Side-chain edits to a nanobody against a TusA-related sulfurtransferase

An aspartate sat in the middle of the binding site on this TusA-related sulfurtransferase from Micromonospora, on a strand of otherwise small, nonpolar residues. Around it lay an arginine-rich helix and loops bearing glycines and glutamates. All structures and binding effects described here were computed, and only experiments could confirm them.

Target sequence: MQPVHAVVDAGGESWPRVRDVLERHCHRLPPGCVVELLTEDPVVPGEVGAWCAAGGAELLATDETGVPVVLRIRTGGSQHRQWNLED

Starting nanobody: QVQLQESGGGLVQAGGSLRLSCTTSGFTYSIRALSWFRQAPGEEREFVGAIVASVGYTDYADSVKGRFTISRDNAKNTFYLQMNSLKTEDTAVYYCAKILFRDLETREYEYNYWGQGTQVTVSS

This is the structural model for those sequences.
């Protein structure tokens, strides 16, 4: 199990704020890094999933059994490096 | 509504100990990531240390490493800063800040809430 490289403890922040945090910080990370995201906003988990599917990162896990919802994403290899280059 | 409140500051002699508390309220869950900062008069705010409890991570500034310990009591929604072997240069207003983002390797950070501060004065 890879150790967590970075944490986003988002609380009740809205998806636009969370997306901004992910986009500002995740492209600065080396590829293959695990980011743990914690959120209590019910919209954010689905939006993170869509953001990952669009090439933002690789969604590794989602734990929706409680509050906060805990997600783990991985900064990507060649696919993830492509989204960073498009910035 | 969302608040961080420091307490436990005061006057202490050099070599002594003091425990600061940061009580969190207004969140729907217990927060897990927090930093302590301090600011002496006429100086810039200085990082003291951070805890990210969800992953068992702690970090400390070199100036306090080995003397200060950050801990968390989830049942009380409270973080602590245990300050041992205090020196006159530890005199400052101490603040807690909720971590929004932390790179655990590079120490890059972003905070979304700050407390109001508690005064610590270390006399010789």
């Amino acid at each position: 199990m890879q150790p967590v490289h970075a944490v986003v403890d988002a609380g009740g922040e809205s998806w636009p704020r969370v997306r901004d945090v992910l986009e500002r910080h995740c492209h600065r990370l080396p590829p293959g890094c695990v980011v743990e995201l914690l959120t209590e906003d019910p919209v954010v988990p689905g939006e993170v999933g869509a953001w990952c599917a669009a090439g933002g990162a690789e969604l590794l896990a989602t734990d929706e059994t409680g509050v906060p919802v805990v997600l783990r994403i991985r900064t990507g290899g060649s696919q993830h490096r492509q989204w960073n280059l498009e910035d | 509504q969302v608040q961080l409140q420091e307490s436990g500051g005061g006057l202490v002699q050099a070599g002594g100990s003091l425990r600061l508390s940061c009580t969190t309220s207004g969140f729907t869950y217990s927060i897990r990531a927090l930093s302590w900062f301090r600011q002496a008069p006429g100086e810039e705010r200085e990082f003291v240390g951070a805890i990210v409890a969800s992953v068992g991570y702690t970090d400390y500034a070199d100036s306090v490493k080995g003397r200060f310990t950050i801990s968390r009591d989830n049942a009380k929604n409270t973080f602590y800063l245990q300050m041992n072997s205090l020196k006159t240069e530890d005199t400052a207003v101490y603040y807690c800040a909720k971590i929004l983002f932390r790179d655990l390797e590079t120490r890059e950070y972003e905070y979304n809430y700050w407390g109001q501060g508690t005064q610590v004065t270390v006399s010789s």

Residues are numbered sequentially along each chain, without an antibody numbering scheme. At the start, the binder's CDR3 ran along the target strand, with L100, R102 and L104 making backbone hydrogen bonds to target D9, V7 and H5, respectively. Binder K98 formed a salt bridge with D9, the central aspartate, while binder F101, E108 and E110 faced the helix. Each candidate was built on, and compared with, the best design so far, called the incumbent.

The first candidate, I99L+L104V, was expected to be a weaker binder than the start. Position 99 only grazed the target with either side chain. The shorter valine at 104 kept the backbone bond to target H5 but no longer reached V4. Contacts also shifted in CDR1, so the cause remained uncertain.

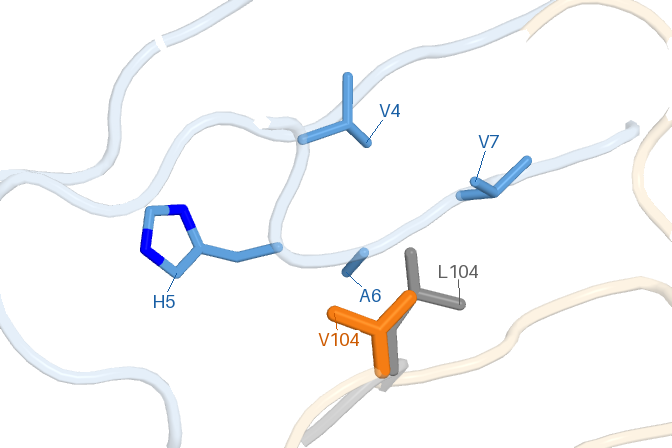
L104V is shown beside target V4, H5, A6 and V7, with the old side chain gray, the new one orange and target residues blue. Here and below, any dashes link polar atoms that lie close in one sampled model; the text goes by what most predictions agree on, which may be fewer bonds.

F101M+D103T also gave a weaker predicted binder. Methionine still touched target V21 and H25 and traded A6 for V8, while threonine lost the aspartate's hydrogen bond to target H5. Losing either that bond or the aromatic ring could have been responsible.

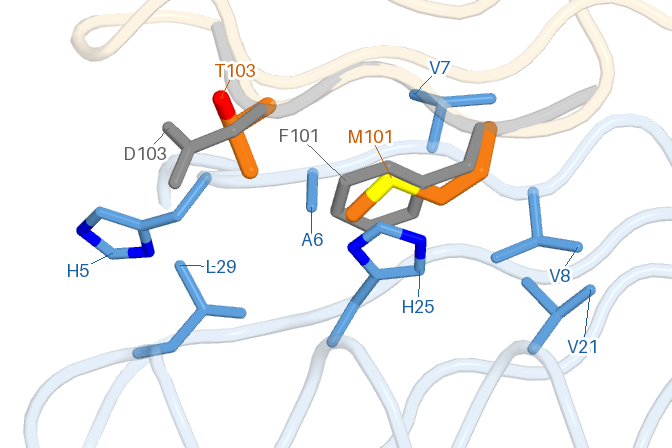
F101M and D103T are shown with target H5, A6, V8, V21 and H25.

With Y29E+V55I+Y113D, predicted binding was about the same, and the start remained the incumbent. Glutamate gave up the tyrosine's hydrogen bonds to target D9 and G11, but position 29 now bonded to G12 and E40, perhaps in compensation. Isoleucine met target V4 as valine had, and position 113 lost only a glancing contact with target E13.

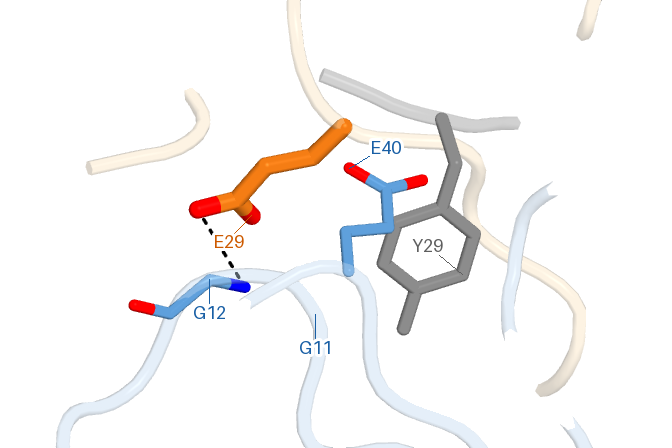
Y29E is shown near target G11, G12 and E40, with the old binder laid onto the new pose.

K98Y+L100H+E110W was expected to be a far weaker binder. No reliable bound arrangement emerged, leaving only the old contacts as clues. The edits removed the charges that had paired with target D9, R17 and R24, and replaced the leucine against target V21 with a more polar ring. Any of these changes could have been costly.

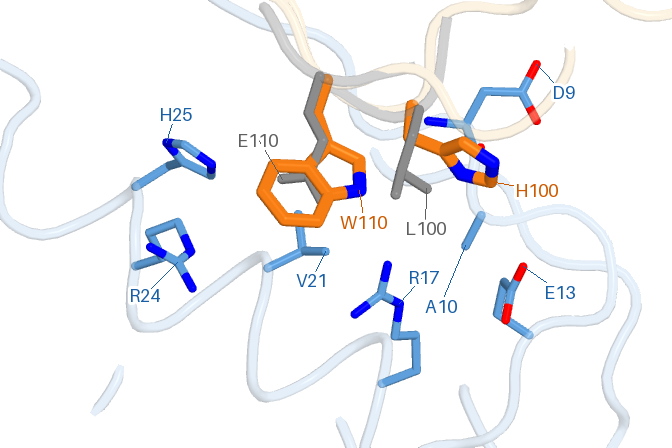
L100H and E110W are shown with target D9, R17, V21, R24 and H25.

F101R+L104Q likewise came out as a far weaker predicted binder, and it could not be placed on the target with confidence. Phenylalanine had rested against target A6, V21 and H25, and leucine against V4 and H5. Polar replacements probably suited these surfaces poorly, especially an arginine beside an already positive helix.

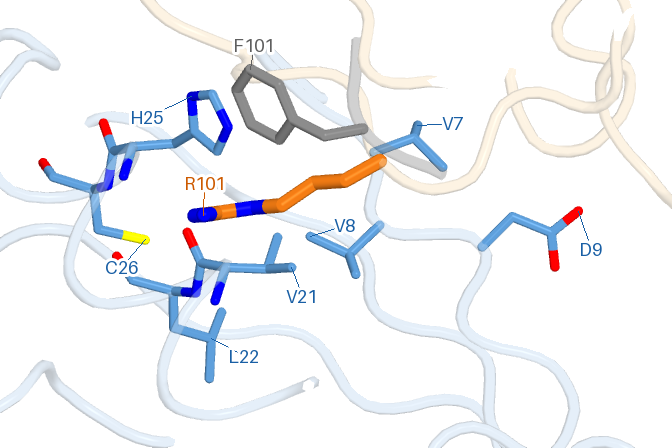
F101R is shown near target V8, V21 and H25, with the variant laid onto the earlier design's pose.

R32Y+L104Y was expected to be a stronger binder and became the incumbent. In CDR1, Y32 kept the backbone bond to target D9 and the contact with L38, while adding contact with P68 and a hydrogen bond to E40. Binder Y104 spread along the target from V4 to V7. Broader packing may have helped, although neither edit was tested alone and neighboring CDR1 bonds also rearranged.

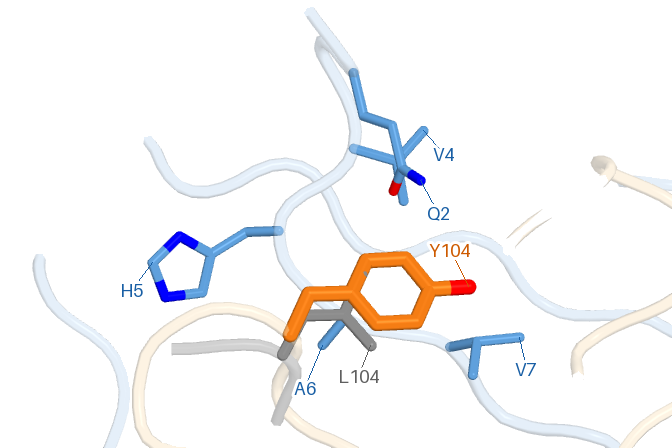
L104Y is shown alongside target Q2, V4, H5, A6 and V7.

Adding A53T+R102I produced a stronger predicted binder again, and both edits were carried forward. Position 53 had no lasting target contact before or after, and position 102 simply kept its backbone bond to target V7. Elsewhere, binder S54 gained a hydrogen bond to target E36. Isoleucine favors an extended backbone and might have steadied the strand pairing, but the edited residues' contacts did not explain the gain.

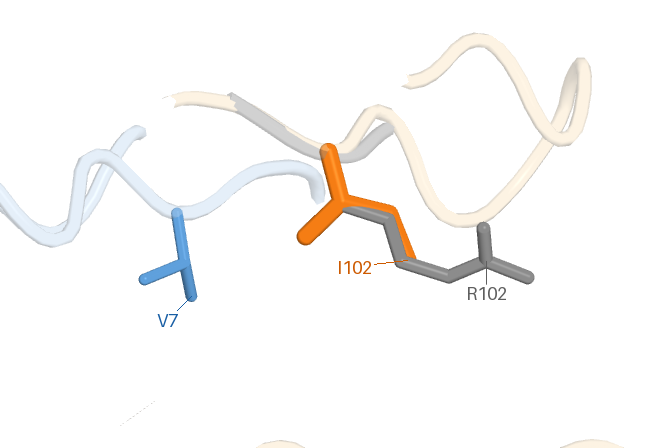
R102I is shown next to target V7.

Y29F+Y32N+Y104I was expected to be a stronger binder and took over as the incumbent. Phenylalanine covered target G11, G12 and E40 just as tyrosine had. Asparagine retained the contacts with target D9 and L38 but lost P68, and isoleucine held only H5. Meanwhile, binder S30 gained a hydrogen bond to target E40, and binder V55 and I102 settled against target V7. Smaller side chains may have let their neighbors fit better, and the tyrosines at 32 and 104 were evidently replaceable.

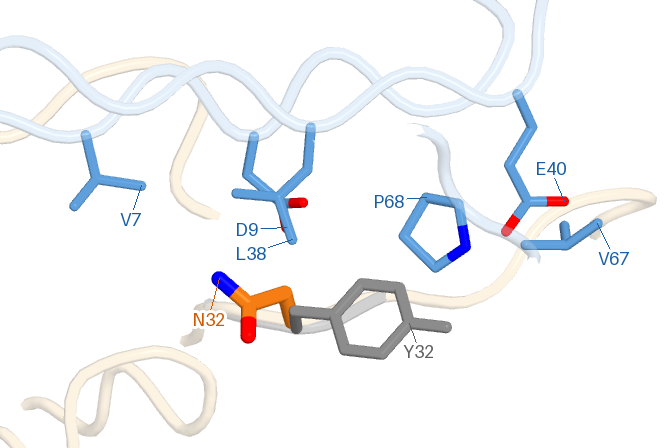
Y32N is shown among target V7, D9, L38, E40 and P68.

F29Y+E105P left predicted binding essentially unchanged and was not kept. Both positions retained their partners, with proline lying against target H5. Binder S30 lost a hydrogen bond to target E40, and binder E108 its salt bridge to target R28, at no apparent net cost.

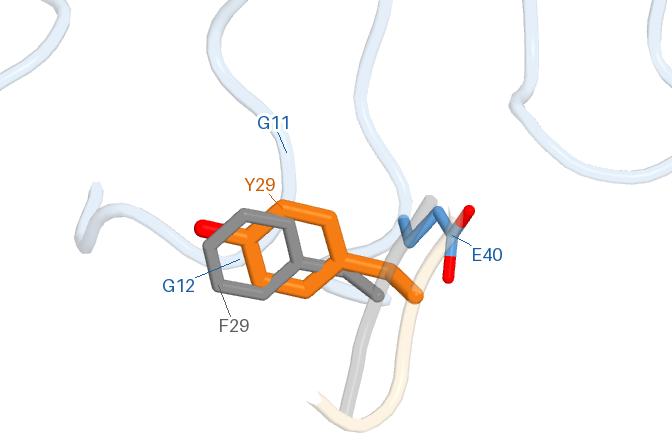
F29Y is shown against target G11, G12 and E40.

T28K+E105L was expected to be a comparable binder, so the incumbent stayed. Lysine might have paired with target E40, but it only brushed that residue, as threonine had. Leucine took over the contact with target H5, which seemed to demand no particular chemistry from position 105.

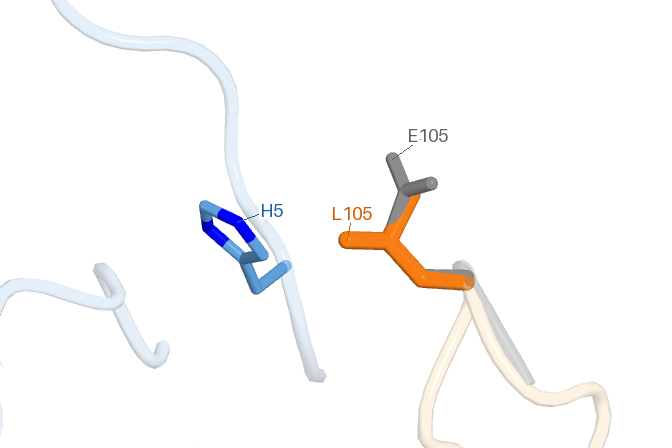
E105L is shown beside target H5.

S54R+E108A made neither a stronger nor a weaker predicted binder and was set aside. In CDR2, arginine formed a salt bridge with target E36 and reached V70, while alanine in CDR3 gave up the bridge to target R28. The effects may have cancelled, or both may have been small, as is common for exposed ion pairs.

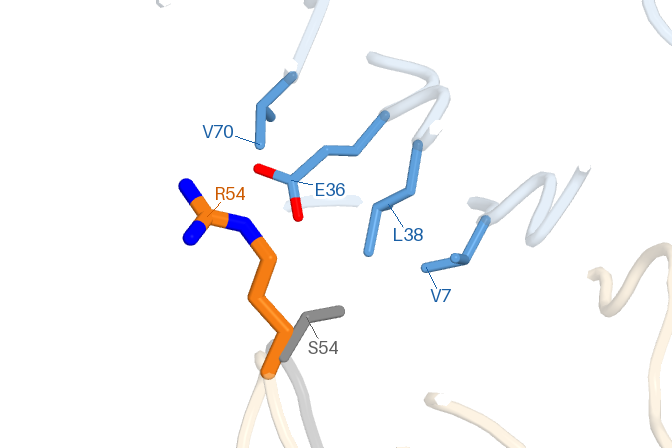
S54R is shown with target V7, E36, L38 and V70.

For F29P+E108D, the prediction was again a similar binder, and the incumbent held. Proline still lay against target G11 and E40, though not G12, and the shorter aspartate preserved the salt bridge to target R28. An aromatic ring at 29 therefore appeared optional.

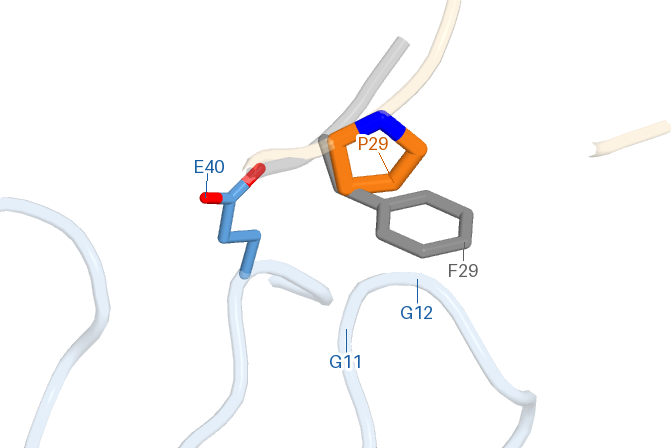
F29P is shown near target G11, G12 and E40.

K98E+F101R+I104L was expected to be a far weaker binder. Glutamate replaced the salt bridge to target D9 with a close approach of negative charges, and arginine brought a positive charge near target R24 and R28. Repulsion at one or both sites was the likeliest cause, since leucine at 104 kept the backbone bond to target H5 and restored contact with V4.

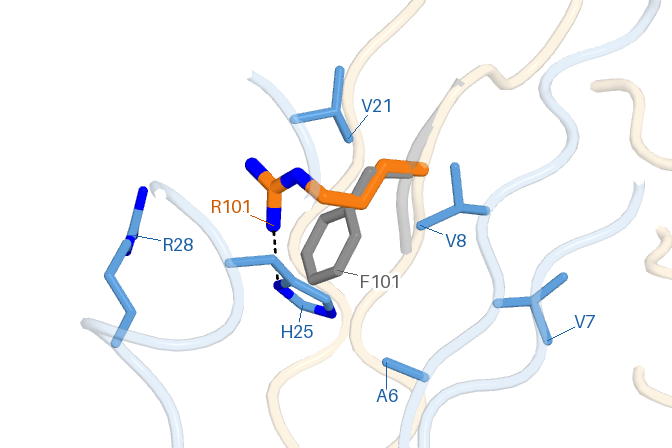
F101R is shown among target A6, V8, V21, H25 and R28.

F29Y+S54G+I102L was predicted to bind about as well as the incumbent, which remained in place. Tyrosine matched the phenylalanine's contacts, while glycine lost those with target E36 and L38. Leucine stopped packing against target V7 but kept the backbone bond, suggesting some freedom in the side chain at 102.

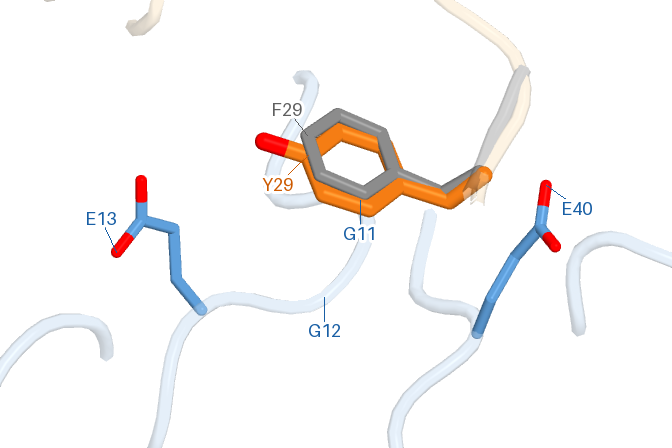
F29Y is shown beside target G11, G12, E13 and E40.

S30R+E105L also amounted to an equivalent predicted binder and was not adopted. Arginine kept the backbone bond to target E40 but lost the serine's side-chain bond, and it formed no salt bridge despite the opposite charges. Leucine again rested on target H5.

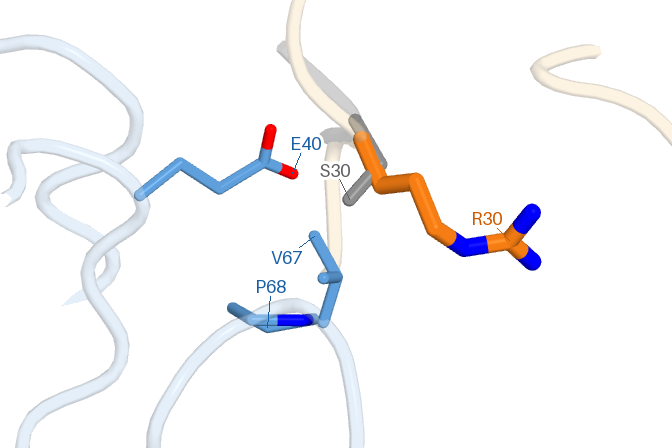
S30R is shown with target E40, V67 and P68.

L100G+D103I+E110D was expected to be a far weaker binder, and no dependable model of its complex emerged. Glycine removed the side chain that had met target V21 and may have loosened the paired strand. Isoleucine could not reproduce the aspartate's hydrogen bond to target H5, and the shorter acid at 110 may have fallen short of target R24 and H25. Their separate contributions were unresolved.

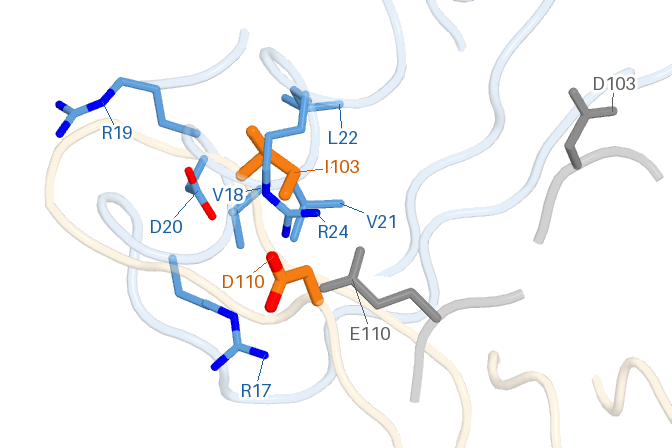
D103I and E110D are shown with target R17, V21 and R24, with the variant laid onto the earlier design's pose.

The best design overall carried Y29F+R32N+A53T+R102I+L104I relative to the start. It was expected to be a far stronger binder than the starting nanobody, and its interface was modelled with confidence.

Final nanobody: QVQLQESGGGLVQAGGSLRLSCTTSGFTFSINALSWFRQAPGEEREFVGAIVTSVGYTDYADSVKGRFTISRDNAKNTFYLQMNSLKTEDTAVYYCAKILFIDIETREYEYNYWGQGTQVTVSS

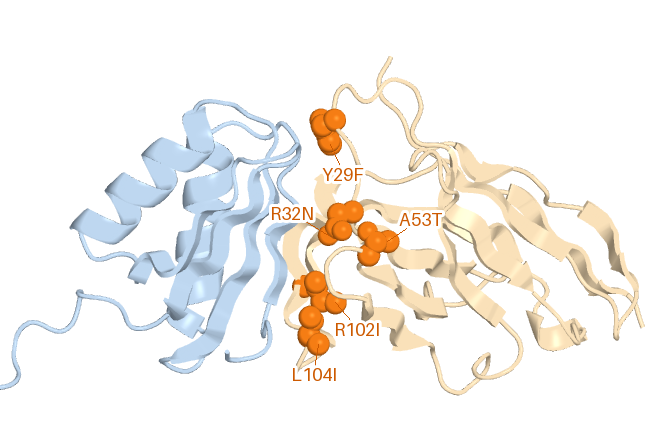
The whole final complex is shown with the target pale blue, the binder pale orange and the side chains that differ from the start as orange spheres.

Taken together, the predictions favored a binder whose CDR3 backbone paired with target D9, V7 and H5 through positions 100, 102 and 104. Around that pairing, they favored a positive K98 at target D9, hydrophobic L100 and aromatic F101 against target V21, a hydrogen-bonding D103 at target H5, and a negative E110 reaching target R24 and H25. Every candidate that altered these side chains fared worse, although always with several edits at once.

The best predicted combination also placed isoleucines at 102 and 104 and a compact asparagine at 32, whose backbone bonded to target D9. Binder positions 28, 29, 30, 54, 105 and 108 tolerated quite different side chains. The changes to avoid, by these predictions, were a negative charge facing target D9, a positive charge at 101 beside the arginine-rich helix, and the loss of nonpolar packing against target V21.